# Mutating a nanobody against the transposon-encoded protein TnpV

The target was TnpV, a transposon-encoded protein from Lachnospiraceae, and the sequence used may represent a single domain. The site was a helical surface where leucine, methionine and aromatic side chains mingled with lysines and a glutamate.

Target sequence: MEKHIYDDKNGLHYTLAEDSMYYPDLALPQEEDVWVGKYGLLCEAYLREHRNSLYMSLYLSGKLNKHLLEINEQAQTQIDKMVAHWAKLNGCDEKFKATNQTAWVARMNNYKMMAEELIMKKNIYI

The binder was a 112-residue nanobody (VHH), numbered here sequentially along the chain rather than by an antibody convention.

Starting binder: EVQLVESGGGLVQAGGSLRLSCVASGIIAENDIRAWYRQPPGNERDWVATILIDIKHYADSVKGRFTVSRDNAKNTLYLQMNSLEPEDTATYYCWDFDRDIWGQGTLVTVSS

Modelled complex:
């Protein structure tokens, strides 16, 4: 008897247990318990709410965390690029920080918020 | 390859209005991030405005006076500049964030 079989009528995989009976493989895939990052979590929430078929496909195939990590890295890189670009062009550098720390923090947070809105719309909320 | 060409610059009196255009050649996507920058004489480039789809951001110095928009059918980015001040005198550039390319610029001179 084969250890693993596929039933194409119901789309389920079955595994032969020690009692010689076939049971469907309904256990959820196990991925490493990793932090996927802020944008990975936002992407997961969006997929679950608005792209459920894609979410379930990634989840059941064990590829969800890899996808979310890739999205997080891509978003973080583009956000950092935009924030650095605005900071440079508005003189929001270490010299300005040293004498104007509260204003520096406020400006950098504003750049980050604007960049997040753009990049999340572009790459996550699609 | 994509090229950006700005136009519409010129001499205008303070308080006047001007509309700049930036035409993109080649294939562009609706979700490209586009921006306007300006370089006042003898100074570095300053950010003016950014657009993605319906999301628009403006520098504080131009908020309420300038409006960025795009026409995807014409591959054109616009900057409507109202209530112009002499401090708005600069060469205006459009920029494509996704490809990191710049146009050659169009000069705007605002006289008092």
């Amino acid at each position: 008897m084969e250890k693993h079989i596929y039933d194409d009528k119901n789309g389920l995989h079955y595994t032969l247990a020690e009692d010689s009976m076939y049971y469907p493989d309904l256990a959820l895939p196990q991925e490493e318990d990793v932090w996927v990052g802020k944008y990975g979590l936002l992407c997961e929430a969006y997929l679950r709410e608005h792209r459920n078929s894609l979410y379930m496909s990634l989840y059941l195939s064990g590829k969800l965390n890899k996808h979310l990590l890739e999205i997080n890295e891509q978003a973080q890189t583009q956000i950092d690029k935009m924030v650095a670009h605005w900071a440079k062009l508005n003189g929001c550098d270490e010299k300005f920080k040293a004498t104007n720390q509260t204003a520096w923090v406020a400006r950098m947070n504003n750049y980050k918020m604007m960049a997040e809105e753009l990049i999340m719309k572009k790459n996550i909320y699609i | 390859e994509v090229q950006l060409v700005e136009s519409g610059g010129g001499l205008v009196q303070a308080g006047g209005s001007l509309r700049l255009s930036c035409v993109a050649s080649g294939i562009i996507a609706e979700n490209d991030i586009r921006a306007w920058y300006r370089q006042p004489p003898g100074n570095e480039r300053d950010w003016v405005a950014t657009i993605l789809i319906d999301i628009k951001h403006y520098a504080d110095s131009v908020k309420g006076r300038f409006t960025v928009s795009r026409d995807n059918a014409k591959n054109t980015l616009y900057l409507q500049m109202n209530s112009l001040e002499p401090e708005d005198t600069a060469t205006y550039y459009c920029w494509d964030f996704d490809r990191d390319i710049w146009g050659q610029g169009t000069l705007v001179t605002v006289s008092s």

Every structure and binding effect described here was predicted by computation, not measured. Each candidate carried one mutation and was compared with the parent sequence, meaning the best design up to that point.

## 1. Candidate L52F

Leu52, in the binder's CDR2, lay against the target's Leu118, Lys121 and Lys122. With L52F introduced, the predicted verdict for binding was severe impairment. The variant could not be placed on the target with confidence. A rigid ring may have been hard to accommodate among the neighbors it had in this particular parent.

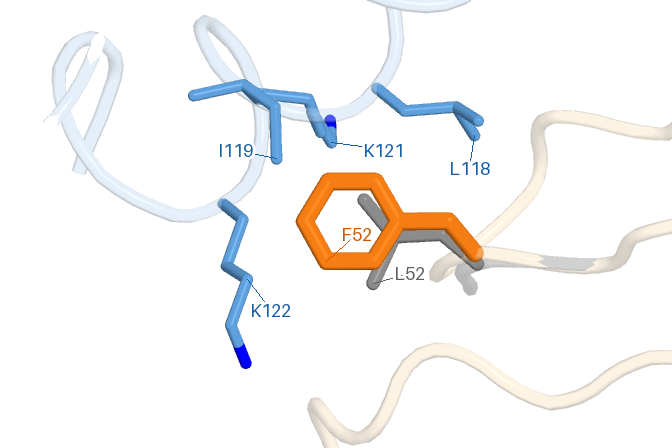
L52F laid onto the parent's pose, with the old side chain in gray, the new one in orange, and target residues Leu118, Ile119, Lys121 and Lys122 in blue. The close-ups each come from a single predicted structure, whose polar contacts are dashed; the description keeps to bonds found in a majority of the models.

## 2. Candidate L52W

L52W put tryptophan in place of the same leucine, beside the target's Leu118, Lys121 and Lys122. This variant was predicted to be a much weaker binder than the parent sequence. Again no reliable binding arrangement emerged, suggesting that the interface, as it then stood, adapted poorly to aromatic bulk here.

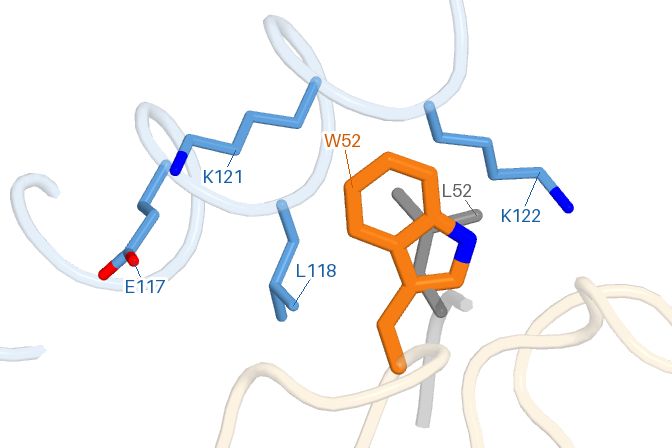
L52W with target residues Glu117, Leu118, Lys121 and Lys122.

## 3. Candidate F97L

The binder's Phe97, in CDR3, rested on the target's Gln78, Lys81 and Met82. The F97L variant's modelled binding fell far short of the parent's, and its position on the target was uncertain. Leucine is also hydrophobic, so the broad, flat face of the ring was probably what suited the methionine and its long-chained neighbors.

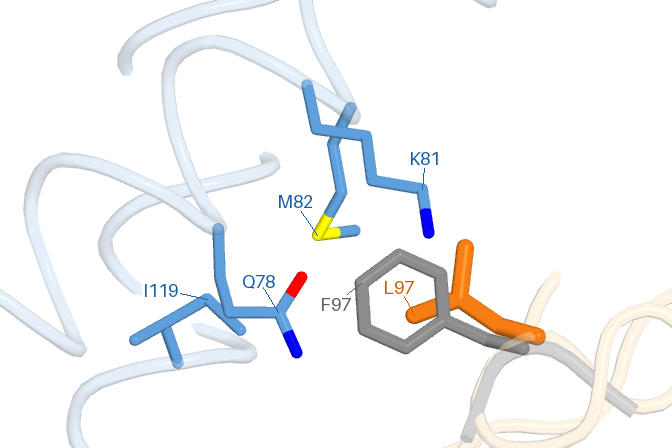
F97L with target residues Gln78, Lys81, Met82 and Ile119.

## 4. Candidate I53N

Ile53, in the binder's CDR2, leaned on the target's Lys121. When I53N put a short amide there, predicted binding was essentially unchanged. Asn53 only grazed Lys121, while the binder's Asn31 gained packing against Lys122 and a hydrogen bond to its backbone. A hydrophobic side chain seemed unnecessary at position 53, but the mutation was not kept.

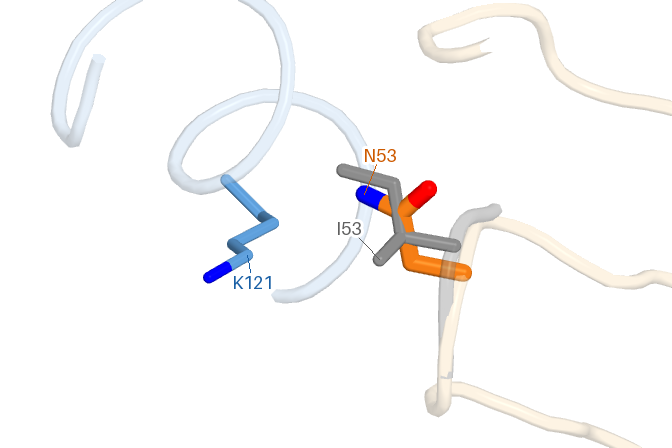
I53N with target residue Lys121.

## 5. Candidate R34M

R34M removed a positive charge from the binder's CDR1, where Arg34 had no persistent contact with the target. In computed binding, this variant was much like the parent sequence. Met34 did not engage the target either, which probably explained why the change mattered so little.

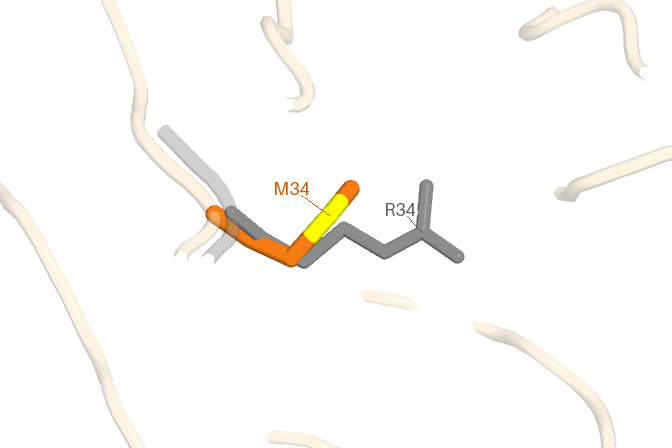
R34M, with no target residue near enough to be drawn.

## 6. Candidate D98W

Asp98, in the binder's CDR3, formed a salt bridge with the target's Lys122. The D98W variant was predicted to underperform the parent by a wide margin, and no dependable complex was obtained. Tryptophan can lie along a lysine side chain but cannot balance its charge, so the lost ion pair was the likely cause.

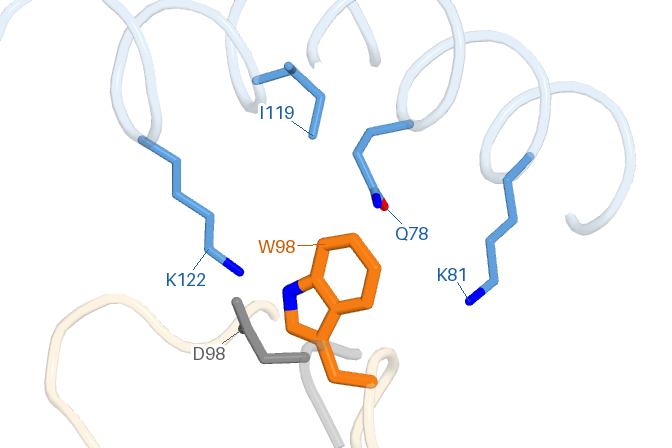
D98W with target residues Gln78, Lys81, Ile119 and Lys122.

## 7. Candidate F97G

F97G removed the binder ring that covered the target's Gln78, Lys81 and Met82. The predicted effect on binding was a clear impairment, with the binder's placement left in doubt. This again pointed to a need for the ring, although the contacts did not explain why glycine cost less than leucine had.

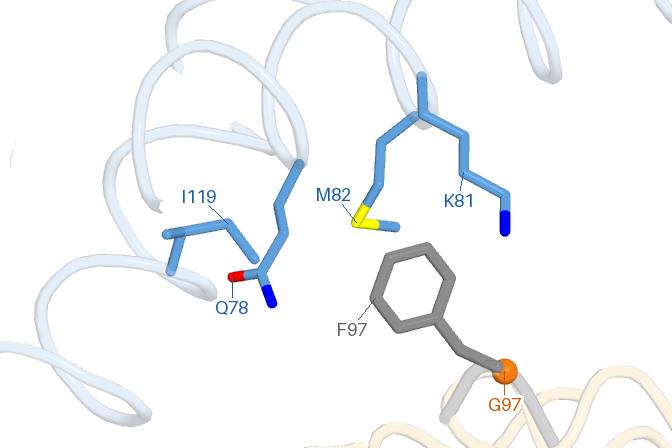
F97G with target residues Gln78, Lys81, Met82 and Ile119.

## 8. Candidate D100S

The binder's Asp100, also in CDR3, made only glancing contact with the target's Lys81. The D100S variant was expected to bind about as well as the parent sequence. Ser100 formed a hydrogen bond with Lys81, which perhaps just offset the loss of a weak charge attraction. Aspartate was retained.

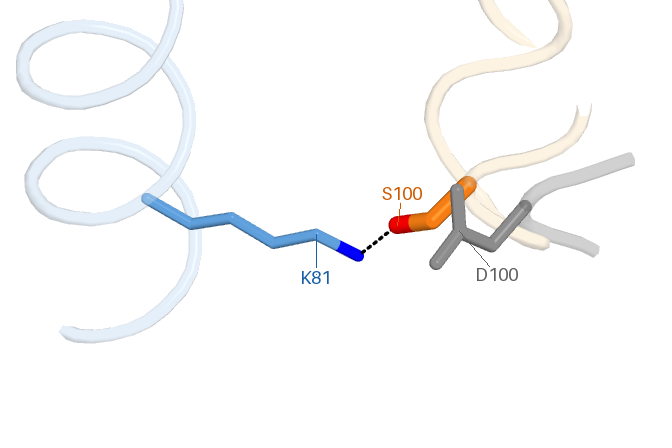
D100S with target residue Lys81.

## 9. Candidate I55V

Ile55, in the binder's CDR2, sat against the target's Glu117, Leu118 and Lys121. With the shorter side chain of I55V, modelled binding paralleled that of the parent. Val55 reached the same residues, so a compact, branched hydrophobic group apparently sufficed. With nothing gained, isoleucine stayed.

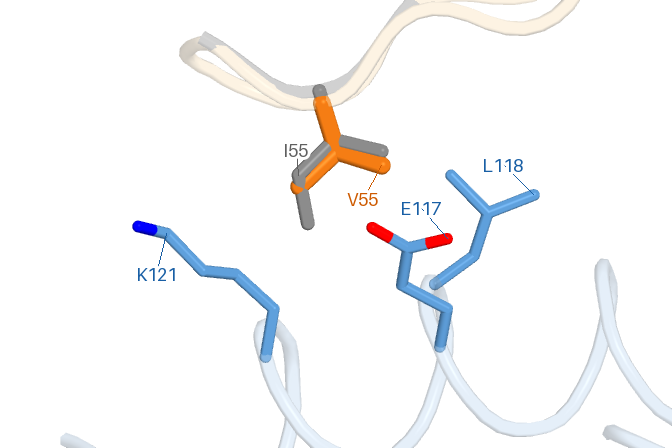
I55V with target residues Glu117, Leu118 and Lys121.

## 10. Candidate I55F

I55F placed a ring where the binder's isoleucine met the target's Glu117, Leu118 and Lys121. The computed verdict was that binding suffered, and the variant found no convincing position on the target. Since valine had been tolerated, the trouble probably lay in the size and shape of phenylalanine.

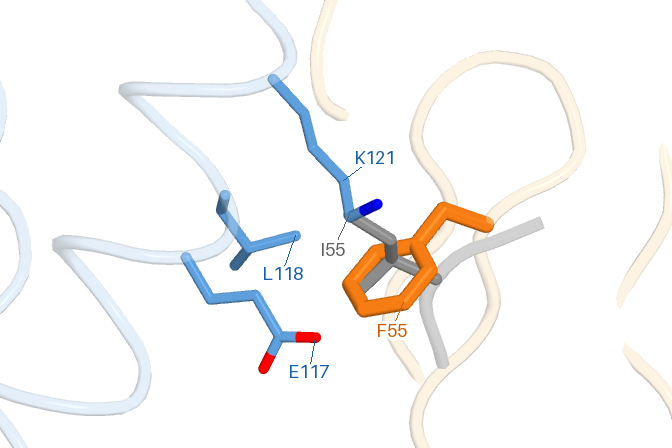
I55F with target residues Glu117, Leu118 and Lys121.

## 11. Candidate N31D

Asn31, in the binder's CDR1, used its backbone to hydrogen-bond with the target's Lys122. The N31D variant came out as a far weaker predicted binder than the parent sequence, with no trustworthy model of the complex. The contacts did not explain this, since aspartate has the same backbone and might have attracted the lysine. Possibly another acid between the binder's Glu30 and Asp32 unsettled the loop.

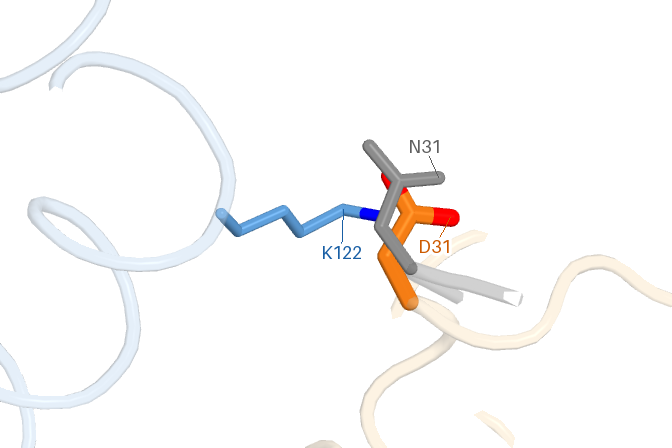
N31D with target residue Lys122.

## 12. Candidate D98S

D98S exchanged the binder carboxylate paired with the target's Lys122 for a small hydroxyl. Predicted binding dropped far below the parent's, and the docking was unreliable. Serine adds no bulk, so this strengthened the inference that the missing charge was the problem.

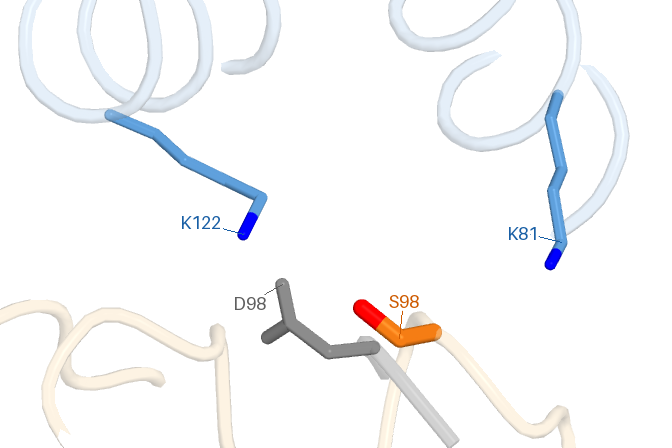
D98S with target residues Lys81 and Lys122.

## 13. Candidate D98T

D98T tried a branched, neutral side chain in place of the same binder aspartate and its salt bridge to the target's Lys122. Once more the prediction was a large impairment, without a well-defined complex. Tryptophan, serine and threonine differ widely in shape but all lack a negative charge, the simplest explanation for their shared result.

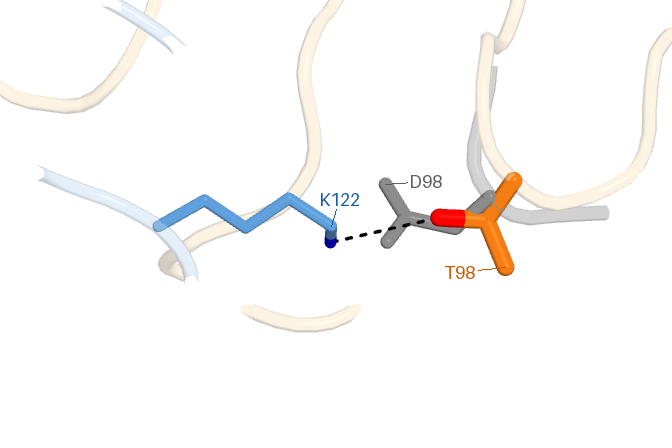
D98T with target residue Lys122.

## 14. Candidate L52T

L52T shortened the binder leucine that touched the target's Leu118, Lys121 and Lys122. The variant was about equal to the parent sequence in predicted binding and was not adopted. Thr52 kept Leu118 and Lys121 but lost Lys122. That lysine gained a salt bridge with the binder's Asp32, along with packing from Asn31 and a hydrogen bond from Asn31 to its backbone. CDR1 may thus have compensated for the smaller side chain.

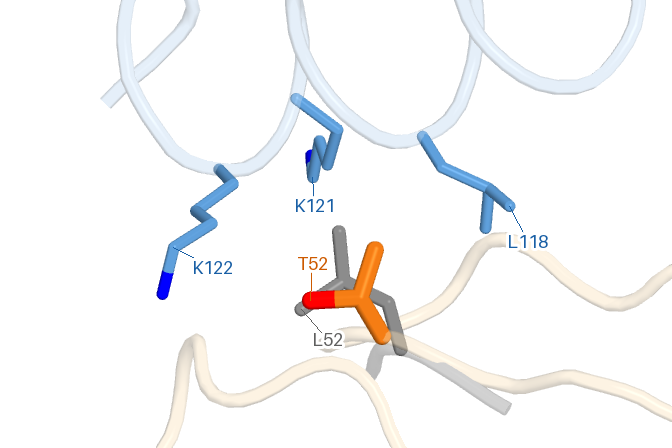
L52T with target residues Leu118, Lys121 and Lys122.

## 15. Candidate I53L

I53L shifted the branch point of the binder side chain resting on the target's Lys121. In the prediction, the variant's binding matched the parent's closely. Leu53 lay against the same lysine, so the two isomers seemed interchangeable, and the parent was kept.

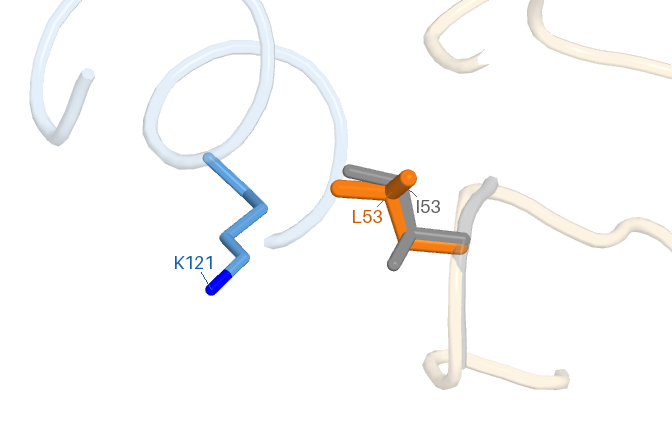
I53L with target residue Lys121.

## 16. Candidate I53Q

I53Q replaced the binder's isoleucine beside the target's Lys121 with a longer, polar side chain. Predicted binding improved, and this candidate became the parent sequence. Gln53 merely brushed Lys121, while the binder's Asn31 gained packing on Lys122 and a hydrogen bond to its backbone. I53N had produced the same changes without benefit, so the contacts did not account for the gain. Glutamine's extra reach and flexibility may have helped.

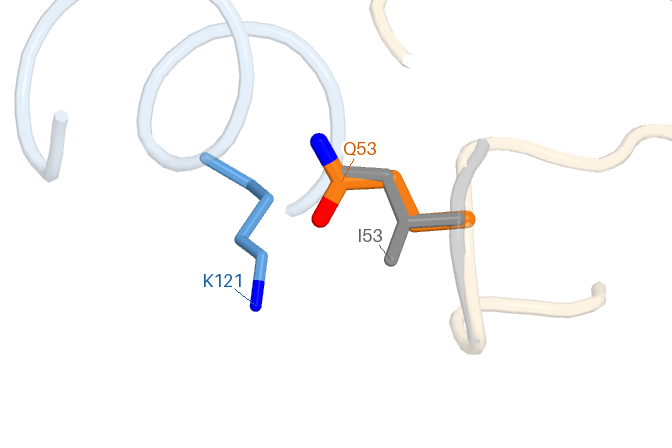
I53Q with target residue Lys121.

## 17. Candidate H57F

The binder's His57, in CDR2, packed against the target's Met114 and Leu118 and hydrogen-bonded to Glu117. The H57F variant was predicted to be a stronger binder than the parent, and it was carried forward with I53Q. Phe57 gave up the hydrogen bond but lay against Met114, Glu117 and Leu118. A nonpolar ring probably suited the methionine and leucine well enough to outweigh the lost polar contact.

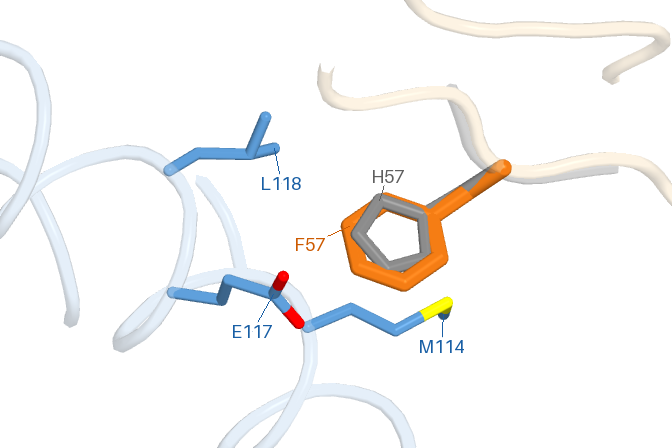
H57F with target residues Met114, Glu117 and Leu118.

## 18. Candidate L52F

L52F was now made in the parent carrying Gln53 and Phe57, where the binder's Leu52 still touched the target's Leu118, Lys121 and Lys122. This time computed binding paralleled the parent's, and leucine was retained. Phe52 contacted Lys121 and Lys122 but not Leu118, and the binder's Asn31 lost its packing on Lys122 and its hydrogen bond to that residue's backbone. The altered CDR2 apparently tolerated a ring that had been very costly before, though neither earlier mutation could be credited alone.

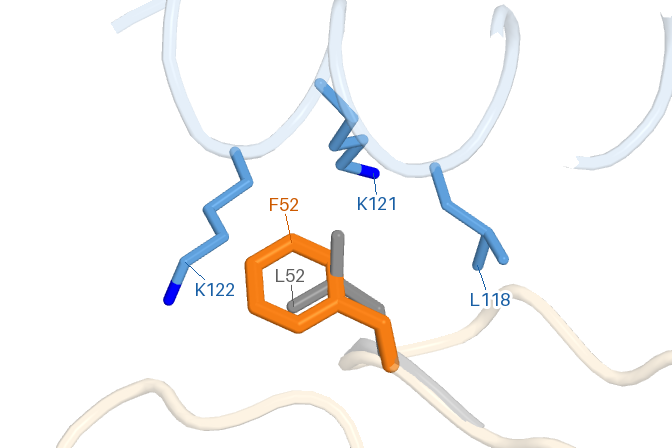
L52F with target residues Leu118, Lys121 and Lys122.

## 19. Candidate W95G

Trp95, at the base of the binder's CDR3, rested against the target's His85. When W95G removed the side chain, the predicted verdict was improvement, and the mutation was kept. Gly95 had no lasting target contact, but the binder's Phe97 gained His85 while leaving Gln78, and framework residue Trp47 reached the target's Leu89. Removing the indole may have given these rings room to settle more favorably.

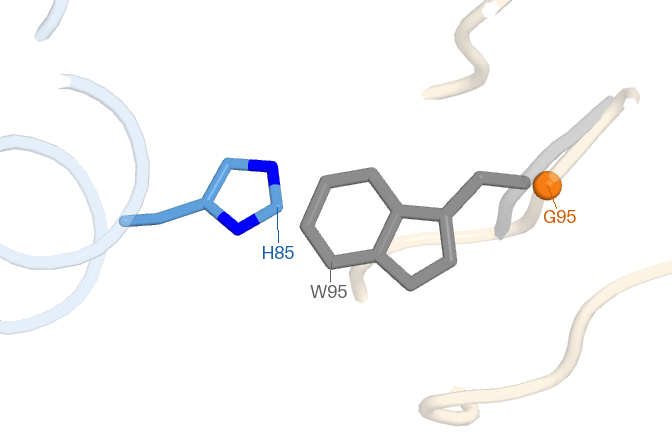
W95G with target residue His85.

## The final design

The best design combined I53Q, H57F and W95G. Its predicted binding was far better than that of the starting nanobody, and its interface was modelled with confidence.

Final binder: EVQLVESGGGLVQAGGSLRLSCVASGIIAENDIRAWYRQPPGNERDWVATILQDIKFYADSVKGRFTVSRDNAKNTLYLQMNSLEPEDTATYYCGDFDRDIWGQGTLVTVSS

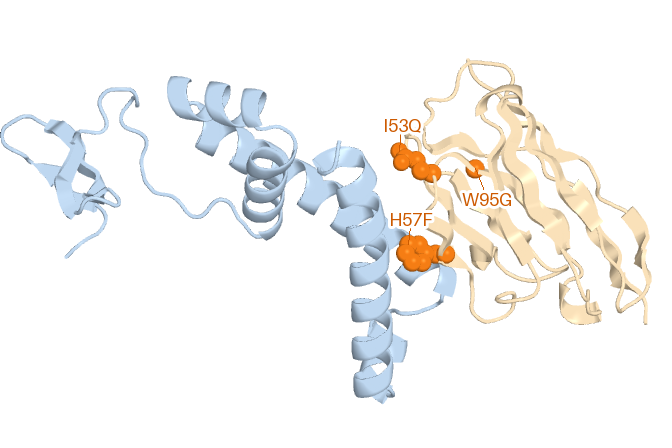
The whole final complex, with the target in pale blue, the binder in pale orange, and side chains differing from the start as orange spheres.

## What the target wants from a binder

The predictions favored careful handling of the target's Lys122, which paired with the binder's Asp98 and also met Asn31, Ile33 and Leu52. They supported a negative charge at binder position 98, where every neutral replacement was very costly, and asparagine rather than aspartate at 31.

Along the target's Met114, Glu117, Leu118 and Lys121, they favored fitted hydrophobic packing from CDR2: phenylalanine at 57, isoleucine or valine at 55, and leucine or threonine at 52. Aromatic rings were best avoided at 55 and at 52, where they were neutral at best. Position 53 accepted both polar and aliphatic side chains, with glutamine preferred.

Over the target's Lys81, Met82 and His85, the models favored phenylalanine at binder position 97, with glycine rather than tryptophan nearby at 95. The framework completed the interface, with Tyr37 on the target's His85 and Leu89, and Trp47 on Trp86, Leu89 and Met114, though neither was mutated. Binder positions 34 and 100 were indifferent to the substitutions tried. Overall, the predictions rewarded a preserved salt bridge and well-fitting side chains more than added bulk.